# Side-chain replacements in a nanobody against YtxJ

The starting design was a 126-residue nanobody directed at the bacillithiol system redox-active protein YtxJ. It sat with its CDR2 against a target helix and its long CDR3 along a strand and nearby loops.

Target sequence: MKTLTRINTIEQLNDGIALSSEAPLLLFKHSTRCPISAHAYKEVSAYLQDSPADEVNYSIIYVVEDRSVSLEAADRLGVRHESPQVILVKNGTPVWHTSHSQITSSGLSSVLSES

Starting nanobody: EVQLVESGGGLVQAGGSLRLFCAASGFTFSNYIDAWLRQAPGKRREWVADINDGGRTYYADSVKDRFTISRDNAKNTVSLQMNSLKPEDTAIYFCARRRSARDVSSSGGQPITTYWGQGTQVTVSS

In silico complex, binder last:
Amino acid sequence: MKTLTRINTIEQLNDGIALSSEAPLLLFKHSTRCPISAHAYKEVSAYLQDSPADEVNYSIIYVVEDRSVSLEAADRLGVRHESPQVILVKNGTPVWHTSHSQITSSGLSSVLSES
Amino acid sequence: EVQLVESGGGLVQAGGSLRLFCAASGFTFSNYIDAWLRQAPGKRREWVADINDGGRTYYADSVKDRFTISRDNAKNTVSLQMNSLKPEDTAIYFCARRRSARDVSSSGGQPITTYWGQGTQVTVSS
Repeated sequence: MKTLTRINTIEQLNDGIALSSEAPLLLFKHSTRCPISAHAYKEVSAYLQDSPADEVNYSIIYVVEDRSVSLEAADRLGVRHESPQVILVKNGTPVWHTSHSQITSSGLSSVLSES
Repeated sequence: EVQLVESGGGLVQAGGSLRLFCAASGFTFSNYIDAWLRQAPGKRREWVADINDGGRTYYADSVKDRFTISRDNAKNTVSLQMNSLKPEDTAIYFCARRRSARDVSSSGGQPITTYWGQGTQVTVSS
């Protein structure tokens, strides 16, 4: 079982991306105001409750509360901002992303078992 | 055909400097994020520095204030100036390029293609 670590400062974001050289970072952008994001949150939570990959760091950015951090992630990583969105980062480099209804527990399991 | 070719590696004494170059060719557009990574023997590949499509730069803590990434879009080259080199900096250095996707939807589970060079060896003697 794993939990999501909140990133709410640009320093924390940059540290998380740099740490992805040691273990992959799964970055989840979540809106507390959006039903599609609420469903994505349930899918991510289900993945984390049921045999998640151990060598991955799981983090969340709240896109409304921490908007500047969410936009900095898009600028730093060069990935269009979406909400909800997951971005997989390895070695400081995004290697995969998906958004909206494509965020599923089975999809996360598939992509993270292949790393 | 896209290609990245690194050069400028070599043997240098601790405290010395090297400048690495990455020549890019065959790429057809314009919004790149370029990076340098390194891999020491028996270790994982480690991110070193990025320059994004807007020209902002980012550095790993281990190289901050010693290394400088830069890009010359007219020559289609990316450089890494490495100063105050330490034996711990010994590695094969790779440049990497990916297309910025800031203007493209991420729906549908999109892998991000990263192009890699073959690498150039940097050896820092104590």

Residues are numbered sequentially along each chain, not by an antibody scheme. In CDR2, Asp50 formed a salt bridge with target Arg76, and Arg56 paired with target Glu72 and Asp75. Framework Trp47 rested against target Ala18, Arg76 and Gly92. In CDR3, Gln110 and Ile112 made backbone hydrogen bonds with target His97 and Val95, respectively. All structures and outcomes here were computed, and none was measured in an experiment.

1. The Ala101Leu mutant looked, in prediction, like a better binder than the starting design. This CDR3 position kept its backbone hydrogen bonds to target Gly78 and Arg80, while binder Ile112 gained contact with target Trp96. The larger hydrophobic side chain may have helped the loop settle against the target. This mutant became the working design.

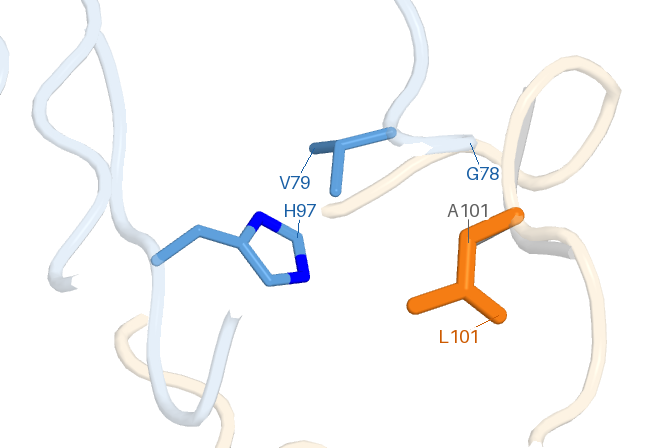
Ala101Leu near target Gly78, Val79 and His97, with the old side chain gray, the new one orange and target residues blue. In every panel, a dashed line is a polar contact in that particular model; only those that persist from model to model count as bonds in the text.

2. For this binder, Ser106Met was predicted to be binding-neutral. In the working design, this CDR3 serine only grazed target Glu82, His97 and Ser99. Methionine lay against His97, but that contact brought no evident benefit, and serine stayed.

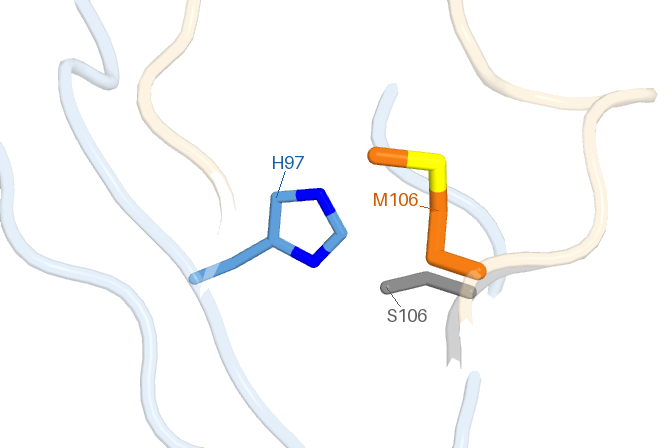
Ser106Met beside target His97.

3. Relative to the working design, Asn52Asp did not alter the modelled association with the target. The CDR2 asparagine had hydrogen-bonded to the backbone and side chain of target Asp75, whereas aspartate, lacking the amide donor, hardly met it. Binder Arg56 and Tyr58 also lost their bonds to target Glu72. The contacts did not explain why these losses were tolerated, and asparagine was retained.

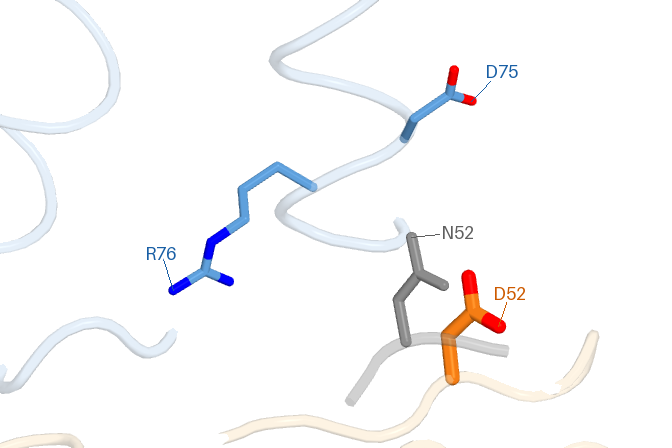
Asn52Asp with target Asp75 and Arg76.

4. With Ile112Gln, predicted binding went down. Isoleucine in CDR3 had lain across target Pro94, Val95, Trp96 and His97. Glutamine preserved the backbone bond to Val95 but no longer reached Trp96 or His97, suggesting that a flexible, polar side chain covered this largely nonpolar surface poorly. The replacement was dropped.

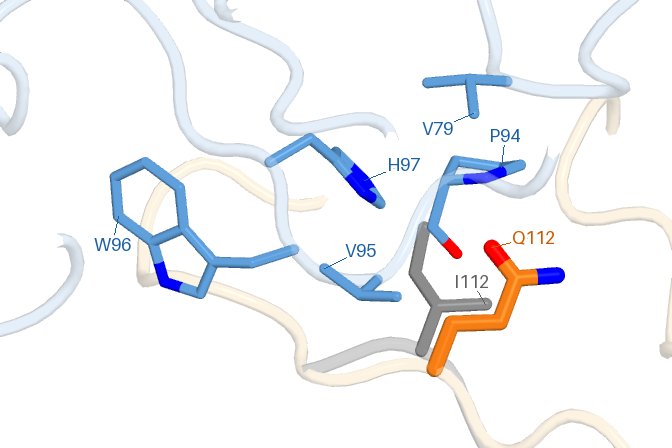
Ile112Gln with target Val79 and Pro94 through His97.

5. The Ile112Tyr mutant came out of the calculation as a worse binder than the working design. Tyrosine covered the same stretch as isoleucine and added a hydrogen bond to target His97, but the backbone bond to target Val95 disappeared, as did the contact of binder Ile33 with target Gly78. Accommodating the ring may have displaced the backbone. Isoleucine remained.

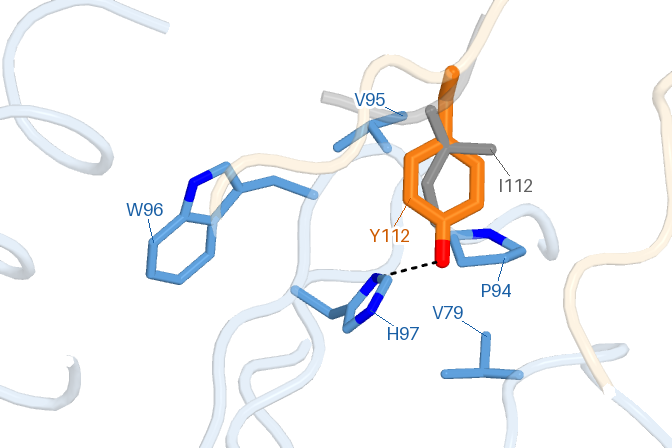
Ile112Tyr against target Val79, Pro94, Val95, Trp96 and His97.

6. In this nanobody, Tyr58Asn neither helped nor hindered predicted binding. The CDR2 tyrosine had hydrogen-bonded to target Glu72 and leaned on target Arg76. Asparagine kept only the Arg76 contact, so the hydrogen bond seemed dispensable. The working design was unchanged.

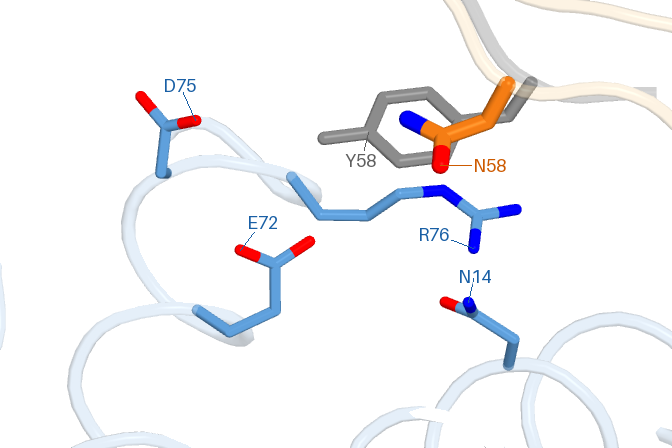
Tyr58Asn among target Asn14, Glu72, Asp75 and Arg76.

7. Compared with the working design, Gln110Asp left the computed association as it was. Aspartate gave up packing against target His97 but held the backbone bond to it. Elsewhere in CDR3, Ser105 and Gly109 gained hydrogen bonds to target Arg80 and Trp96, respectively, perhaps offsetting the loss. Glutamine was kept.

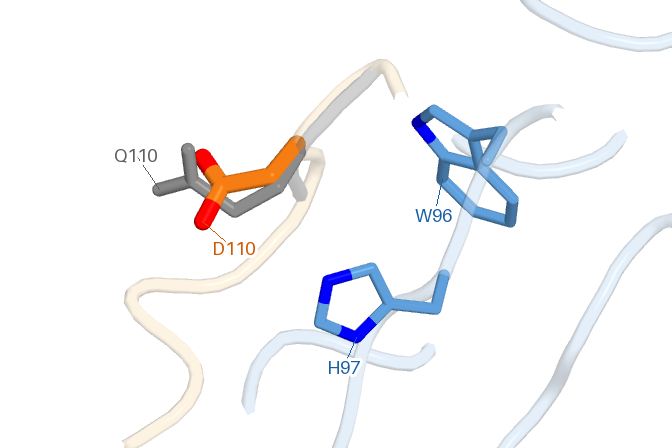
Gln110Asp beside target Trp96 and His97.

8. With Gln110His, predicted binding stayed put. Histidine reproduced both the packing and the backbone bond that glutamine had made with target His97. That bond survived with every residue tried here, which suggested that the main chain mattered more than the side chain. Histidine was not carried forward.

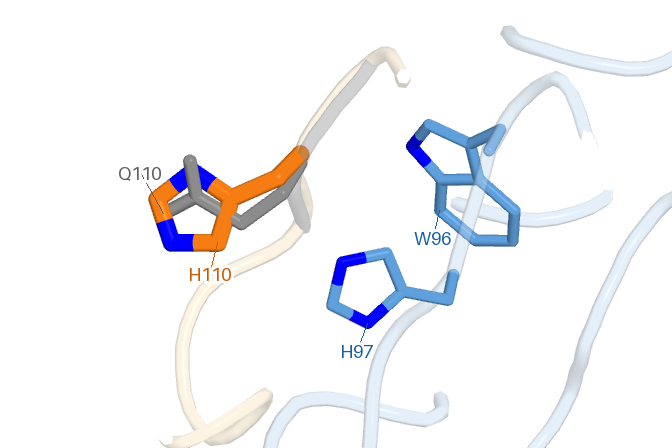
Gln110His beside target Trp96 and His97.

9. The Thr114His mutant was modelled as a poorer binder than the working design. Threonine, near the end of CDR3, had only brushed target Thr93. Histidine packed against target Thr93 and Val95 and hydrogen-bonded to Thr93 and the Pro94 backbone, but binder Arg98 lost its own contact with Thr93. The new contacts may have come at that neighbour's expense, and threonine stayed.

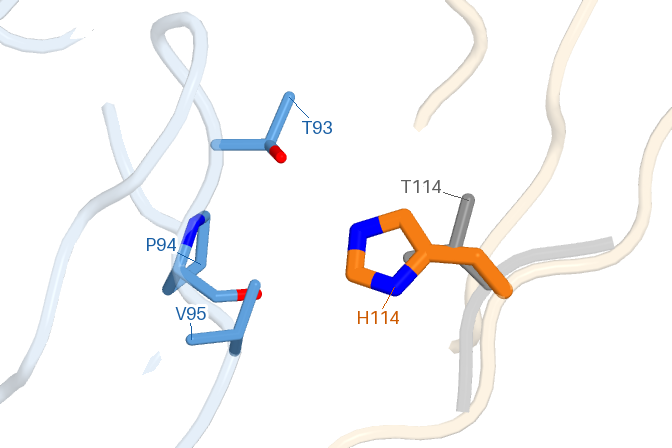
Thr114His with target Thr93, Pro94 and Val95.

10. For this binder, Thr114Ser was computed to be neutral. Serine, like threonine, made only glancing contact with target Thr93. Together with the histidine result, this suggested that a small residue suited the position, with or without the methyl group. The working design kept threonine.

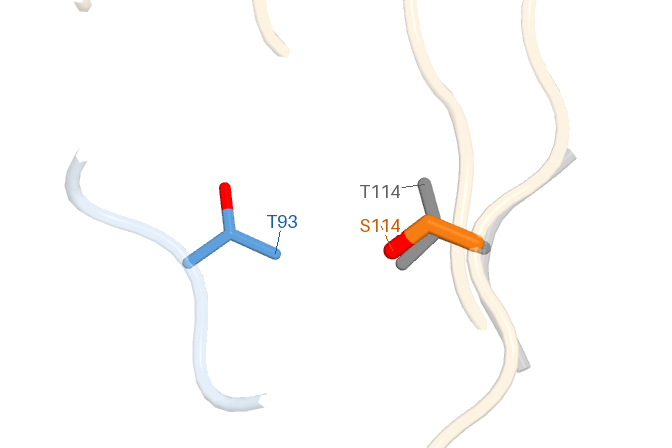
Thr114Ser next to target Thr93.

11. Relative to the working design, Arg98Phe weakened the predicted association. Both residues at this CDR3 position rested on target Thr93 and Pro94, but phenylalanine could not supply arginine's hydrogen bond to the backbone of target Leu77. Binder Ile33 also shifted from target Gly78 to Leu77, and binder Ile112 lost target Trp96. Arginine probably served as a polar anchor for the loop, and it was retained.

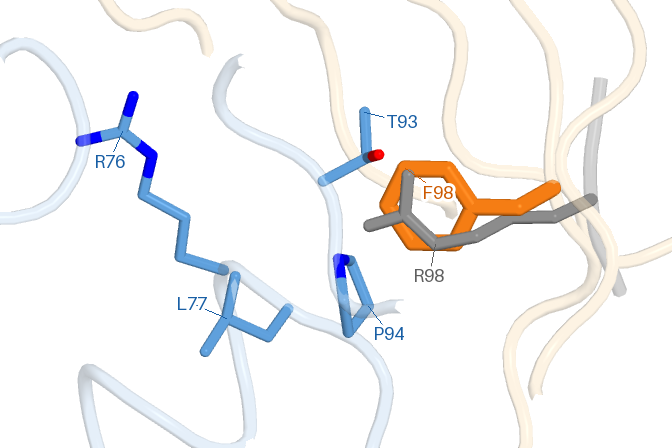
Arg98Phe among target Arg76, Leu77, Thr93 and Pro94.

12. With Gly54Arg, predicted binding went up. The CDR2 glycine had made no consistent contact, whereas arginine formed a salt bridge with target Asp75. In CDR3, Arg102 gained a backbone bond with target Gly78, and Ser106 a hydrogen bond to target Ser99. Added positive charge plausibly suited this acidic part of the helix. Arg54 joined Leu101 in the working design.

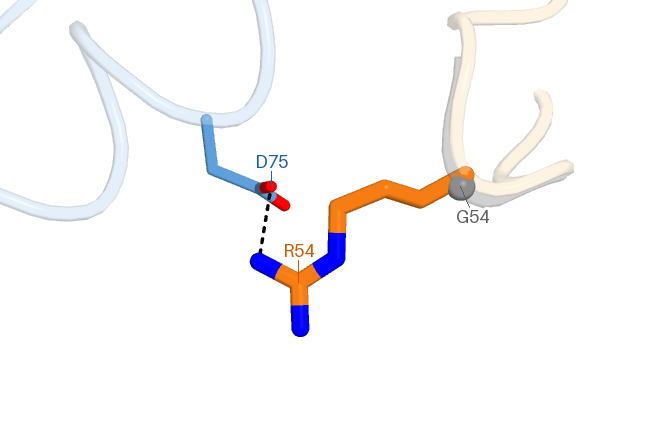
Gly54Arg next to target Asp75.

13. The Tyr58Trp mutant looked like a better binder than the working design in the predictions. Tryptophan preserved the hydrogen bond to target Glu72 and the contact with target Arg76, and extended its packing to target Asp75. Binder Asn52 gained a hydrogen bond to that aspartate, although the Arg54 salt bridge and Arg102 backbone bond from the previous mutant were lost. Broader coverage of the helix may have outweighed those losses. Trp58 was carried forward.

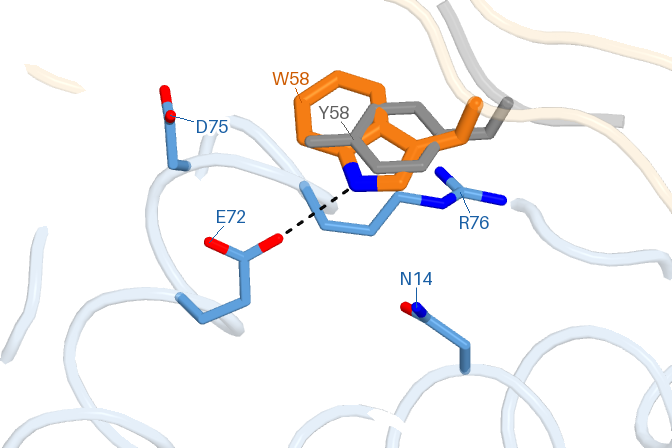
Tyr58Trp among target Asn14, Glu72, Asp75 and Arg76.

14. For this nanobody, Pro111Val made no difference to predicted binding. Both residues at this CDR3 position merely skimmed target Val95 and Trp96. Framework Arg44 lost its hydrogen bond to the backbone of target Glu22 without apparent cost. Proline's rigidity seemed unnecessary, but the working design stayed as it was.

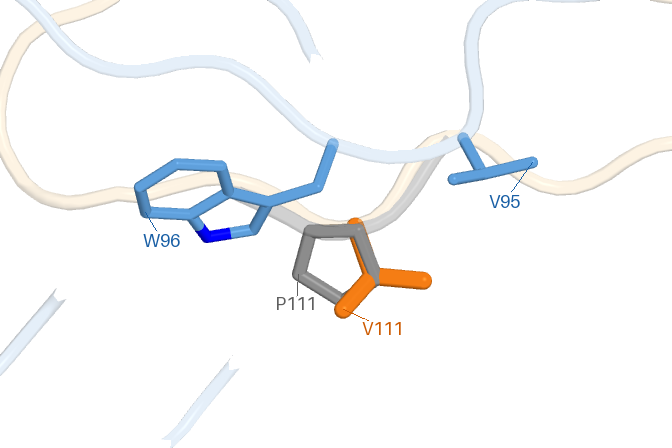
Pro111Val near target Val95 and Trp96.

15. Against the working design, Ile112Trp weakened the computed association. Tryptophan kept the backbone bond to target Val95 and reached target Val79, but lost target Trp96. Binder Ile33 left target Gly78 and binder Asn52 lost a hydrogen bond to target Asp75, although binder Arg54 and Arg102 regained contacts. The bulky ring probably rearranged an interface that fitted isoleucine better, and it was not kept.

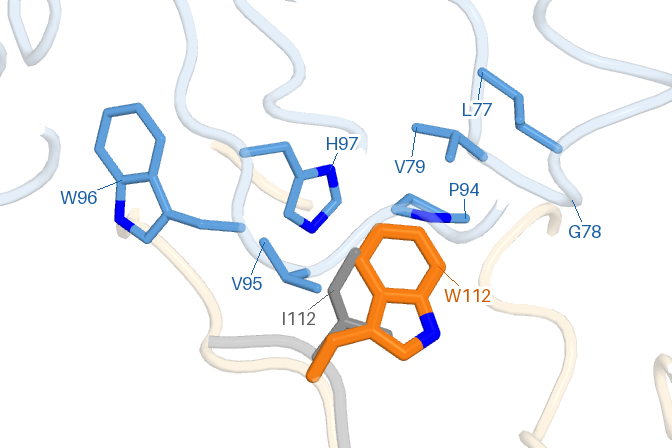
Ile112Trp with target Leu77 through Val79 and Pro94 through His97.

The best design of the series was Gly54Arg/Tyr58Trp/Ala101Leu. It was predicted to bind far better than the start, and its interface was modelled with confidence.

Final nanobody: EVQLVESGGGLVQAGGSLRLFCAASGFTFSNYIDAWLRQAPGKRREWVADINDRGRTWYADSVKDRFTISRDNAKNTVSLQMNSLKPEDTAIYFCARRRSLRDVSSSGGQPITTYWGQGTQVTVSS

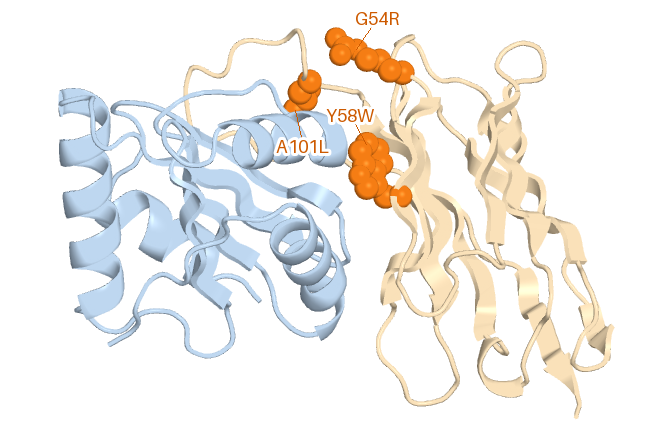
The whole final complex, with the target pale blue, the binder pale orange and the Gly54Arg/Tyr58Trp/Ala101Leu side chains as orange spheres.

Along the target's strand and loops, the predictions favored a CDR3 held by backbone hydrogen bonds at binder positions 101, 110 and 112. They preferred branched aliphatic side chains at two of these: Leu101, which touched target His97 in the final complex, and Ile112, which spanned target Pro94 to His97. Binder Arg98 combined packing with a hydrogen bond to the target backbone.

At the helix bearing target Glu72, Asp75 and Arg76, the predictions favored a broad aromatic residue at binder position 58 among complementary charges. Binder Asp50 and Arg56 supplied salt bridges there, though neither was varied. Arginine was also preferred to glycine at binder position 54, even though its salt bridge did not persist.

The binder replacements to avoid, by these predictions, were glutamine or a large aromatic at 112, phenylalanine at 98, and histidine in place of a small residue at 114. Binder positions 52, 106, 110 and 111 tolerated the replacements tried but gained nothing from them.